What Makes a Binder Fit the Helical Face of a PIN-Family Protein

How does the starting design sit on its target? The target is a putative toxin-antitoxin system toxin component of the PIN family, from Euryarchaeota. PIN domains are commonly found in enzymes that cut RNA.

Target sequence: MRIFIDANILISGIVFEGNEREFLKKSISKEIQLVSSEDAINEVSKIIEMKFPEFINLYYELLTILDIEIISRKKYKNRIKDYTMIRDKNDRHILASAAEGKCGYIATGDKDLLVLIEYENIKIVNVRSLMKSLNI

The binder is a 65-residue minibinder whose three helices all contribute to the interface.

Starting design: MRRRRRRRLRREFLRAYRRAPPELRAEFLDAAFEGFRRYRASGDGSLPDFLDGLFRYFLASVRRR

In silico complex, binder last:
Amino acid sequence: MRIFIDANILISGIVFEGNEREFLKKSISKEIQLVSSEDAINEVSKIIEMKFPEFINLYYELLTILDIEIISRKKYKNRIKDYTMIRDKNDRHILASAAEGKCGYIATGDKDLLVLIEYENIKIVNVRSLMKSLNI
Amino acid sequence: MRRRRRRRLRREFLRAYRRAPPELRAEFLDAAFEGFRRYRASGDGSLPDFLDGLFRYFLASVRRR
């Protein structure tokens, strides 16, 4: 099962206690592969360095420990423009990369994405609902 | 000196971690978050030294199994 996580899920899970951190911990399983994008990871790195610098070394180690598959931008870059249903152009890479990564789920708190419910057999859900549906 | 030893430790840890069963990896992640919480609360020590300790603890756990 391939689950795409956006930058905000990763930042929140690393920096704060909460549902996002619990999700990251409980996703360590034979049956779950966490996926993200080069764009999302670059955003996380920038935000941690700027706003939460005390977490930077932990963040770099957790990127490895969580075993996140990162979809290269060159693989989805040309598809980004096709996702005009997403209002914020800076979030279009999420759908493009999740589709390229053959994800079954996108875990996100982004309301513009959540309103889609599903796109091309990719279910778009918040973390709490996803954990409930996966019984984790 | 510490940089070279630390890089070797990290490489050895990653090799063992990737081969470890998910249950052991999840245990390690719990220990990392809890240990980091305590590290921040204490104000003592260094984060690199804390991470080295976690990696060594994990390697010892894998070798006992």
């Amino acid at each position: 099962m391939r689950i795409f996580i956006d930058a905000n899920i990763l930042i929140s899970g690393i920096v704060f206690e909460g549902n996002e951190r619990e999700f990251l911990k409980k996703s360590i399983s034979k049956e779950i592969q966490l996926v993200s994008s080069e764009d999302a990871i670059n955003e996380v790195s920038k935000i941690i360095e700027m706003k939460f610098p005390e977490f930077i070394n932990l963040y770099y180690e957790l990127l490895t420990i969580l075993d996140i598959e990162i979809i290269s931008r060159k693989k989805y870059k040309n598809r980004i423009k096709d996702y005009t249903m997403i209002r914020d152009k800076n979030d279009r890479h999420i759908l493009a990369s999740a589709a390229e990564g053959k994800c079954g789920y996108i875990a996100t708190g982004d309301k513009d994405l959540l309103v889609l419910i599903e796109y091309e057999n990719i279910k778009i859900v918040n973390v709490r609902s996803l954990m409930k549906s996966l019984n984790i | 000196m510490r940089r070279r030893r630390r890089r070797r430790l990290r490489r050895e840890f990653l090799r063992a971690y990737r081969r470890a069963p998910p249950e052991l990896r999840a245990e390690f992640l719990d220990a990392a978050f809890e240990g980091f919480r305590r590290y921040r609360a204490s104000g003592d020590g260094s984060l690199p030294d804390f991470l080295d300790g976690l990696f060594r603890y994990f390697l010892a756990s894998v070798r006992r199994r």

Both the structures and the verdicts here come from computation; nothing has been measured, and whether any of these designs really binds is unknown.

In the model, the binder covers a target surface made of two helical stretches, around R21 to K26 and E54 to L66, and the loop at I28 to K30. This surface mixes greasy residues (I28, L58, L62, I65) with charged ones (R21, K25, E54, E61). On binder helix 1, R10 forms a salt bridge with target E61, while F13, L14 and Y17 lie along T64 and I65. On helix 2, F28 meets I65, L29 meets K25 and I28, D30 pairs with K25, F33 covers R21, K25 and L62, and F36 and R40 reach F55. On helix 3, L47 touches N57, and L51 and F55 touch E61.

Each question below changes the incumbent, meaning the best-ranked design so far. A new design takes over only if it is predicted to be better.

Suppose F to R at position 33 and R to I at position 40 were present together. Would this design become a poorer binder of the target? Both positions are on binder helix 2. F33 lies against target R21, K25 and L62, and R40 lies against F55.

Prediction: Yes, a poorer one, and the incumbent stays. The model gives no dependable placement for either new side chain, so the contacts cannot explain the result. One likely factor is charge, since R33 would bring a positive group towards R21 and K25, but the two substitutions are not separated.

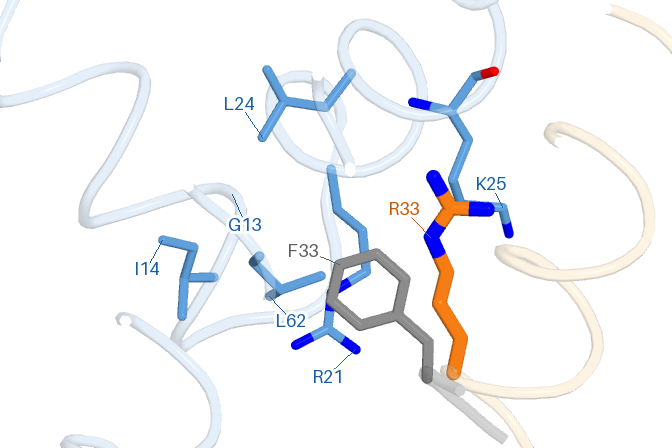
Close-up of F33R laid onto the starting design's pose, with the old side chain in gray, the new one in orange and target residues G13, I14, R21, L24, K25 and L62 in blue. In every panel, a dashed line is a polar contact in that particular model; the discussion ignores those that don't recur across predictions.

If we introduced A to Q at position 26, should we expect the binder to improve? A26 is on helix 2, near the target's loop, and its small side chain only grazes I28.

Prediction: Yes, a large improvement is expected, and this design becomes the incumbent. Q26 now lies against target K25, and elsewhere R40 gains a salt bridge with E54. The likely reason is reach: a longer, polar side chain can cover a charged surface that alanine leaves open.

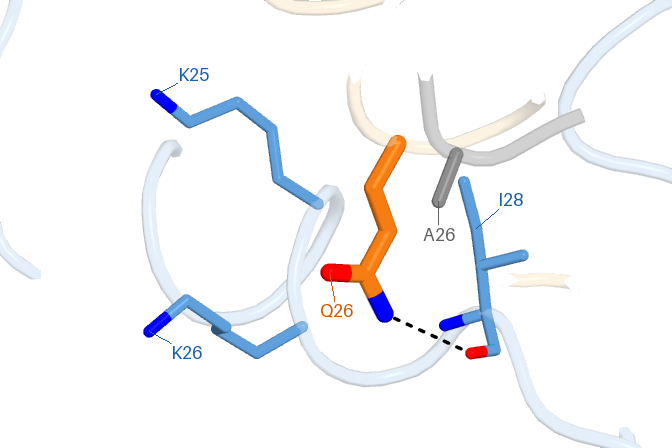
Close-up of A26Q, with target residues K25, K26 and I28.

True or false: R to N at position 10 together with L to F at position 47 strengthens predicted binding. R10, on helix 1, packs against target E61, forms a salt bridge with it and hydrogen-bonds to T64. L47, on helix 3, touches N57.

Prediction: False; binding gets much weaker, and the incumbent stays. N10 holds no lasting contact with the target, F47 shifts to L58, and F13 loses its contact with I65. Asparagine is shorter and uncharged, so losing the ion pair with E61 probably matters, though the share due to F47 is unknown.

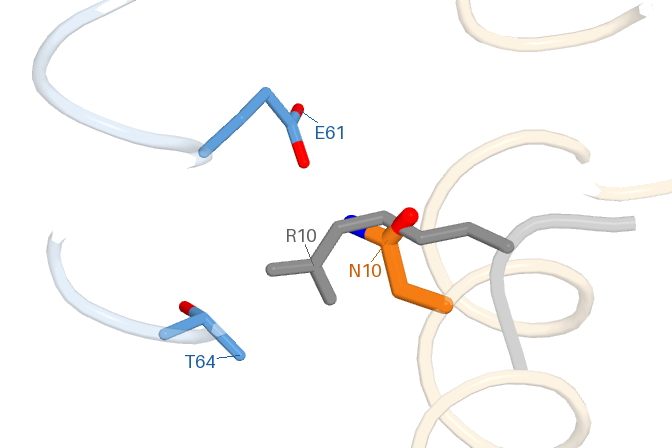
Close-up of R10N, with target residues E61 and T64.

Would F to N at position 55 help or hurt the predicted interaction with the target? F55 is on helix 3 and makes only slight contact with target E61.

Prediction: Hurt, and the incumbent stays. N55 touches E61 just as lightly, while L51 loses its own contact with E61. L29 gains contacts with L62 and I65, so a simple tally does not explain the decline. The loss of a large aromatic side chain is a plausible cause.

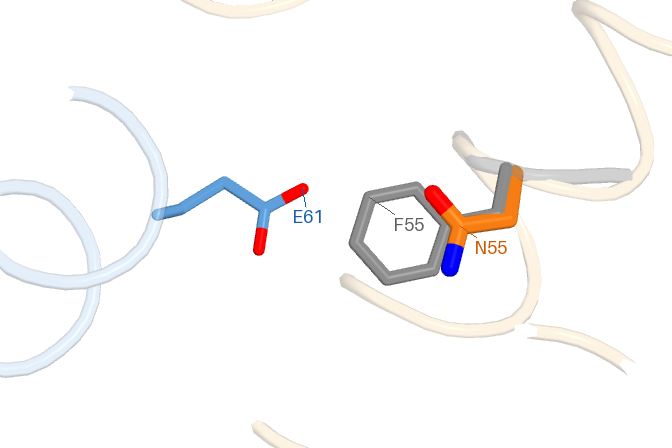
Close-up of F55N, with target residue E61.

Suppose L to F at position 51 were present. Would this design become a poorer binder of the target? L51 is on helix 3 and packs against target E61.

Prediction: No, a much better one, and it becomes the incumbent. F51 keeps the contact with E61 and adds one with N57. The broader aromatic ring probably covers more of this patch than leucine can.

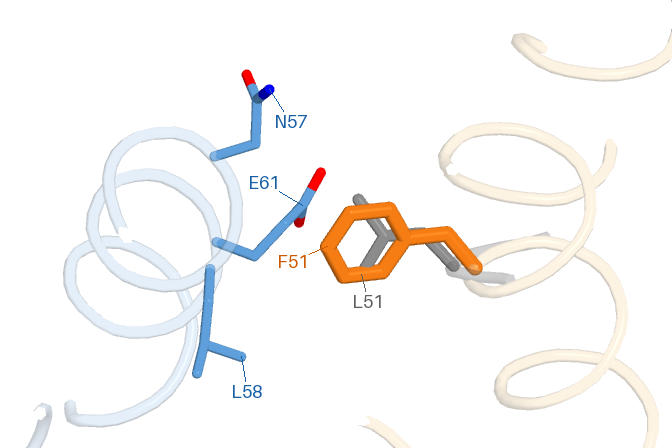
Close-up of L51F, with target residues N57, L58 and E61.

If we introduced R to A at position 40, should we expect the binder to improve? In the incumbent, R40 on helix 2 packs against target E54 and F55 and forms a salt bridge with E54.

Prediction: No, expect a steep decline; the incumbent stays. The model cannot place A40 with confidence. Alanine has neither the charge to pair with E54 nor the length to cover F55, and that is the likely reason for the drop.

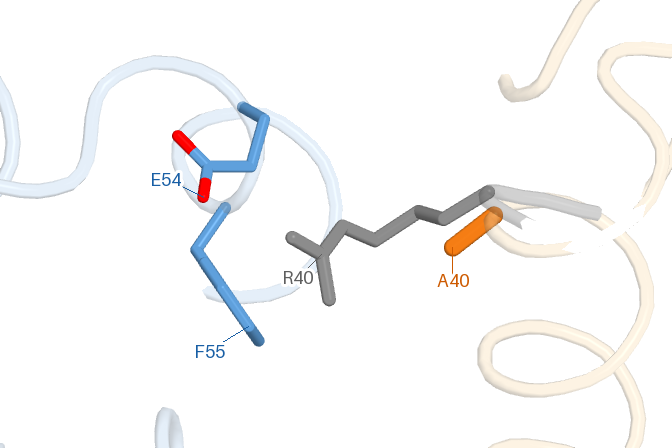
Close-up of R40A, with target residues E54 and F55.

True or false: L to M at position 29 together with F to L at position 33 strengthens predicted binding. Both are on helix 2. L29 packs against target K25, I28 and I65, and F33 against I14, R21, K25, L58 and L62.

Prediction: True, binding improves, and this design becomes the incumbent. M29 now reaches L24, K25, I28 and L66, while L33 keeps only R21. Y17 also gains a hydrogen bond to the backbone of I65. Methionine's flexible side chain may suit the greasy ground around position 29, but this pairing does not show which substitution matters.

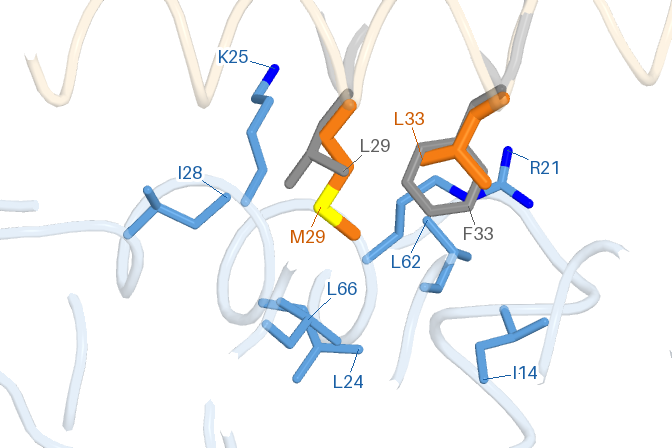
Close-up of L29M and F33L, with target residues I14, R21, L24, K25, I28, L62 and L66.

Would A to L at position 32 together with D to E at position 44 help or hurt the predicted interaction with the target? A32, on helix 2, just brushes target L58. D44 is in a loop and has no lasting contact with the target.

Prediction: Neither, really, and the incumbent stays. L32 now packs against L58, E61 and L62, while E44 still has no lasting contact. The added greasy contact does not show up as a gain, and the contacts do not say why.

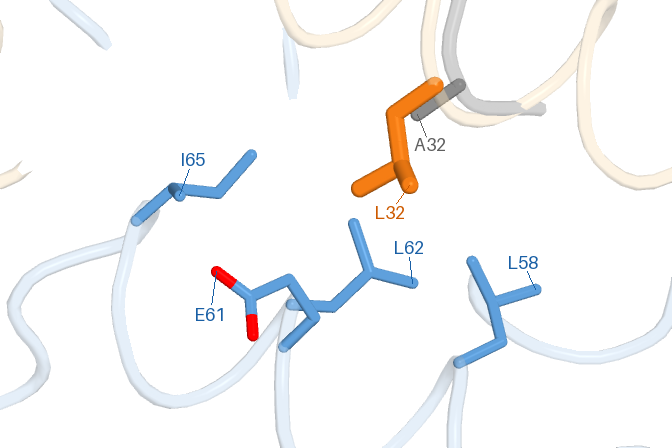
Close-up of A32L, with target residues L58, E61, L62 and I65.

Suppose F to I at position 55 were present. Would this design become a poorer binder of the target? F55 still makes only slight contact with target E61.

Prediction: Yes, a much poorer one, and the incumbent stays. I55 has no steady contact with the target, and F51 trades N57 for L58. M29 and L33 each gain a contact, so contacts alone do not account for the size of the drop. Isoleucine is greasy but not aromatic, which suggests that the ring itself matters here.

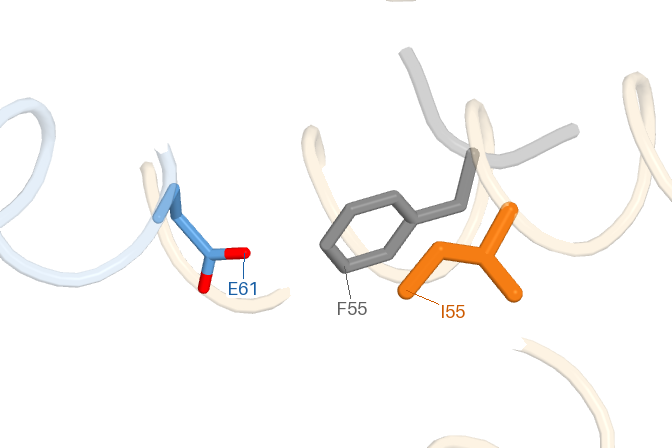
Close-up of F55I, with target residue E61.

If we introduced F to Y at position 36, should we expect the binder to improve? F36 is on helix 2 and packs against target F55 and L58.

Prediction: No, expect a decline; the incumbent stays. Y36 keeps both contacts and adds a hydrogen bond to the backbone of E54, so the contact list does not explain the result. Perhaps the added polar group sits poorly in a greasy setting.

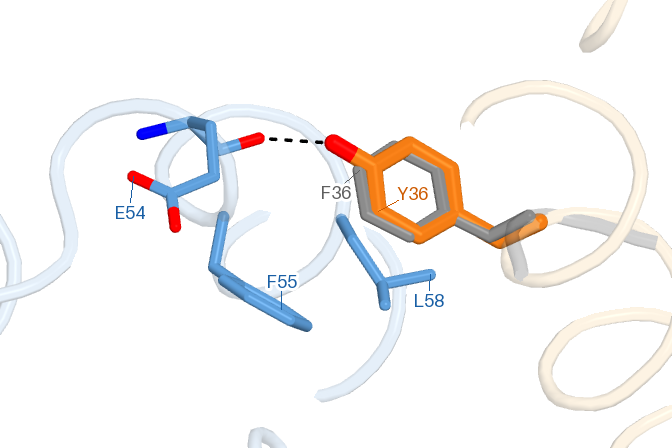
Close-up of F36Y, with target residues E54, F55 and L58.

True or false: A to L at position 32, this time alone, strengthens predicted binding. A32 only brushes target L58.

Prediction: False; binding is essentially unchanged, and the incumbent stays. L32 packs against L58 and L62, and M29 and L33 pick up contacts nearby. The larger greasy side chain is tolerated, but its extra contacts bring no predicted benefit, for reasons the model leaves open.

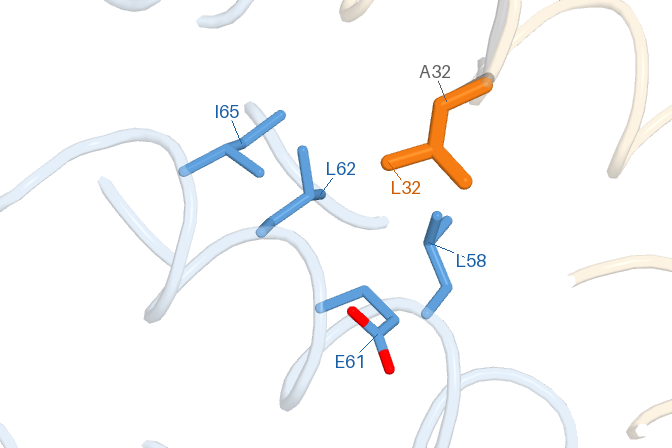
Close-up of A32L as a single substitution, with target residues L58, E61, L62 and I65.

Would M to V at position 29 help or hurt the predicted interaction with the target? M29 on helix 2 packs against target L24, K25, I28 and L66.

Prediction: Neither, really, and the incumbent stays. V29 touches I28 and I65 instead, a smaller set. Both side chains are greasy, and that shared character may be enough at this position.

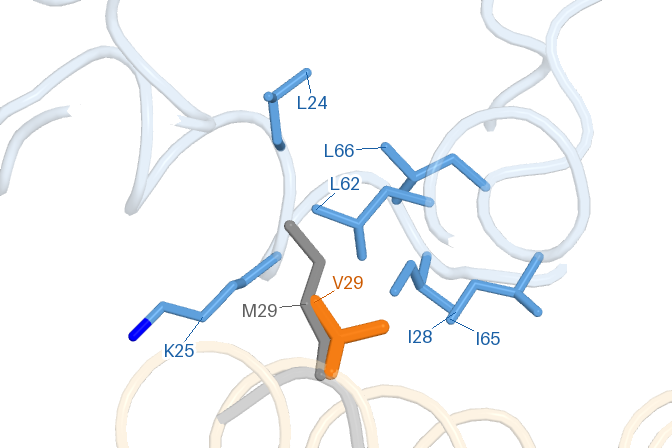
Close-up of M29V, with target residues L24, K25, I28, L62, I65 and L66.

Suppose F to L at position 55 were present. Would this design become a poorer binder of the target? The F55 it replaces rests only lightly on target E61.

Prediction: Yes, a much poorer one, and the incumbent stays. The model finds no reliable placement for L55. So slight an original contact cannot explain so large a drop, but losing the aromatic ring is again a reasonable suspect.

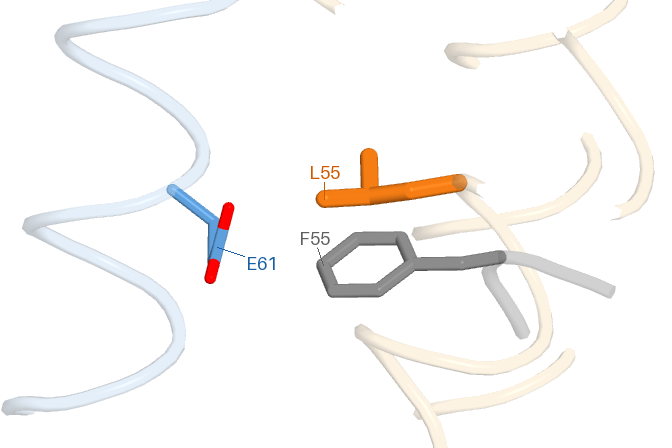
Close-up of F55L, with target residue E61.

If we introduced F to L at position 36, should we expect the binder to improve? F36 packs against target F55 and L58.

Prediction: No, expect a steep decline; the incumbent stays. L36 has no trustworthy placement in the model. Leucine is greasy but smaller and lacks a ring, so it probably fills the space beside F55 and L58 less well.

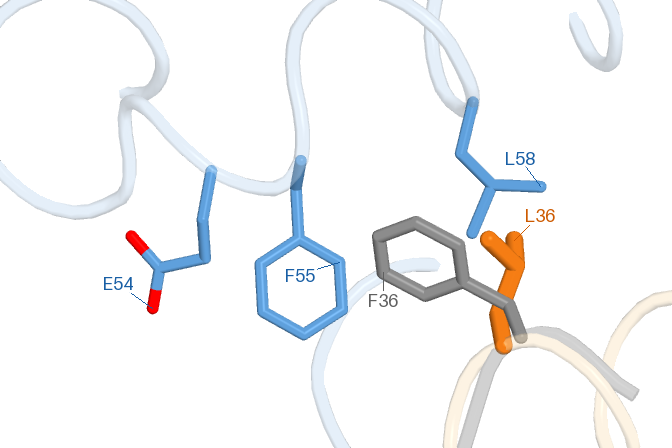
Close-up of F36L laid onto the incumbent's pose, with target residues E54, F55 and L58.

True or false: F to M at position 51 strengthens predicted binding. F51 on helix 3 packs against target N57 and E61.

Prediction: False; binding gets much weaker, and the incumbent stays. M51 keeps E61 but loses N57, while the binder's F55 now packs against E61. Methionine is greasy but has no flat ring, which is the likely shortfall.

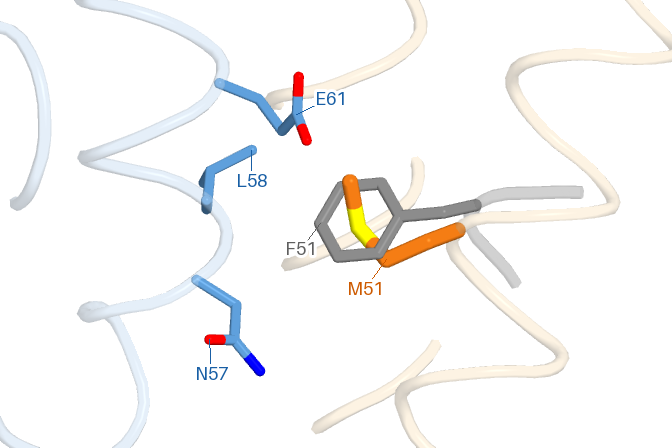
Close-up of F51M, with target residues N57, L58 and E61.

Would F to Y at position 36 together with R to A at position 40 help or hurt the predicted interaction with the target? F36 packs against target F55 and L58. R40 packs against E54 and F55 and forms a salt bridge with E54.

Prediction: Hurt, and badly; the incumbent stays. Y36 keeps its neighbors and hydrogen-bonds to the backbone of E54, but A40 has no lasting contact. R37 gains a salt bridge with E17, which evidently does not compensate. The lost charge at position 40 is a likely contributor, as R to A alone also brings a large predicted drop.

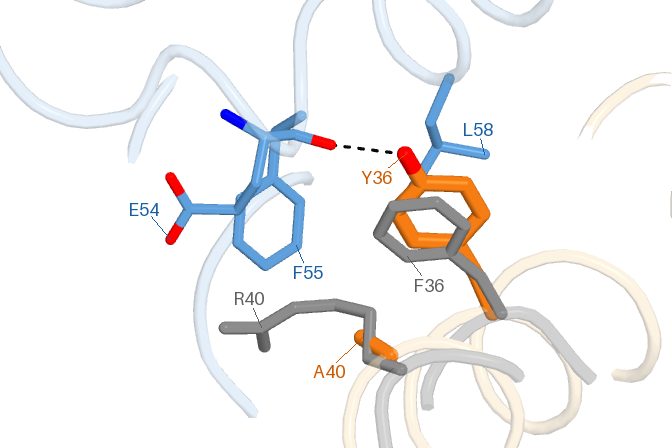
Close-up of F36Y and R40A, with target residues E54, F55 and L58.

Suppose F to Y at position 55 were present. Would this design become a poorer binder of the target? F55 has only its slight contact with target E61.

Prediction: No, about as good as before, and the incumbent stays. Y55 packs against E61 and hydrogen-bonds to it. Tyrosine keeps the aromatic ring, which may be why it is tolerated, yet the new hydrogen bond brings no predicted gain.

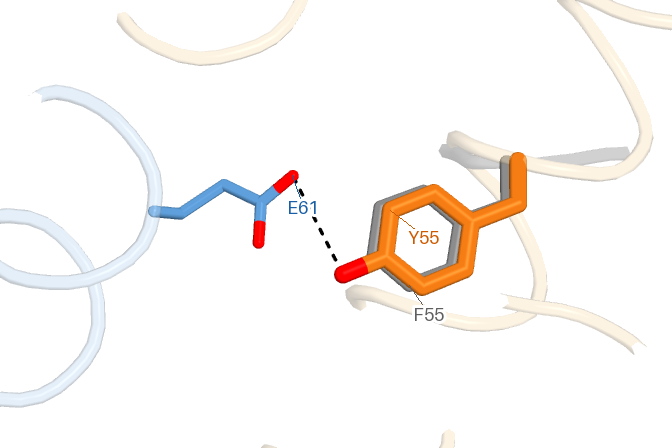
Close-up of F55Y, with target residue E61.

If we introduced A to V at position 16 together with F to Y at position 36, should we expect the binder to improve? A16, on helix 1, has no lasting contact with the target, and F36 packs against target F55 and L58.

Prediction: No, expect a decline; the incumbent stays. V16 also makes no lasting contact, and Y36 again adds its hydrogen bond to the backbone of E54 while keeping F55 and L58. The polar group on Y36 may be unwelcome, as it may be when that substitution is made alone, but any part played by V16 is unclear.

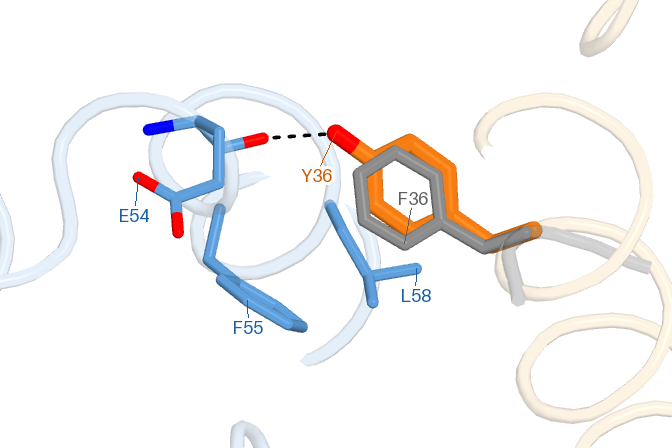
Close-up of F36Y, with target residues E54, F55 and L58.

Which design is the best overall? It is the incumbent that carries Q26, M29, L33 and F51, and it is predicted to be far better than the starting design.

Final design: MRRRRRRRLRREFLRAYRRAPPELRQEFMDAALEGFRRYRASGDGSLPDFFDGLFRYFLASVRRR

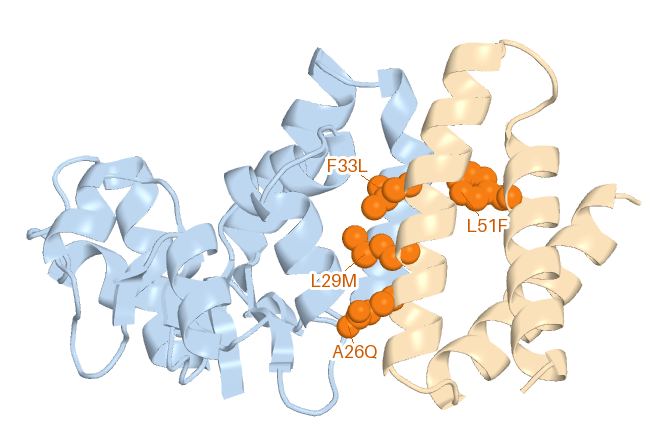
The whole final complex, with the target in pale blue, the binder in pale orange and the side chains that differ from the start shown as orange spheres.

What does this target want from a binder? The predictions favor aromatic side chains at three binder positions. At position 51, F ranks far above both L and M, and it lies over target N57 and E61. At position 36, F beside F55 and L58 is preferred to Y and strongly preferred to L. At position 55, F and Y rank about equally, while N, I and L all fall behind, although the slight contact with E61 does not show why.

They also favor charge that answers the target's own. R40, which pairs with E54, is costly to replace with A. R10, which pairs with E61, looks worth keeping, though its only test also changed position 47. D30 pairs with K25 in the final model but is never varied.

At position 26, the longer, polar Q is strongly preferred to A beside K25 and I28. Position 29 accepts either M or V, so a greasy side chain seems sufficient there. L at position 33 arrives together with M29, so its own value remains open, as does the harm from R33, which is tried only alongside I40. Position 32 takes L without gain or loss.

What do the predictions advise against? Removing the arginine at 40, swapping the rings at 36, 51 or 55 for non-aromatic side chains, and assuming that an added contact means a better binder. Y36 gains a hydrogen bond and still ranks worse, and L32 gains greasy contacts and ranks no higher.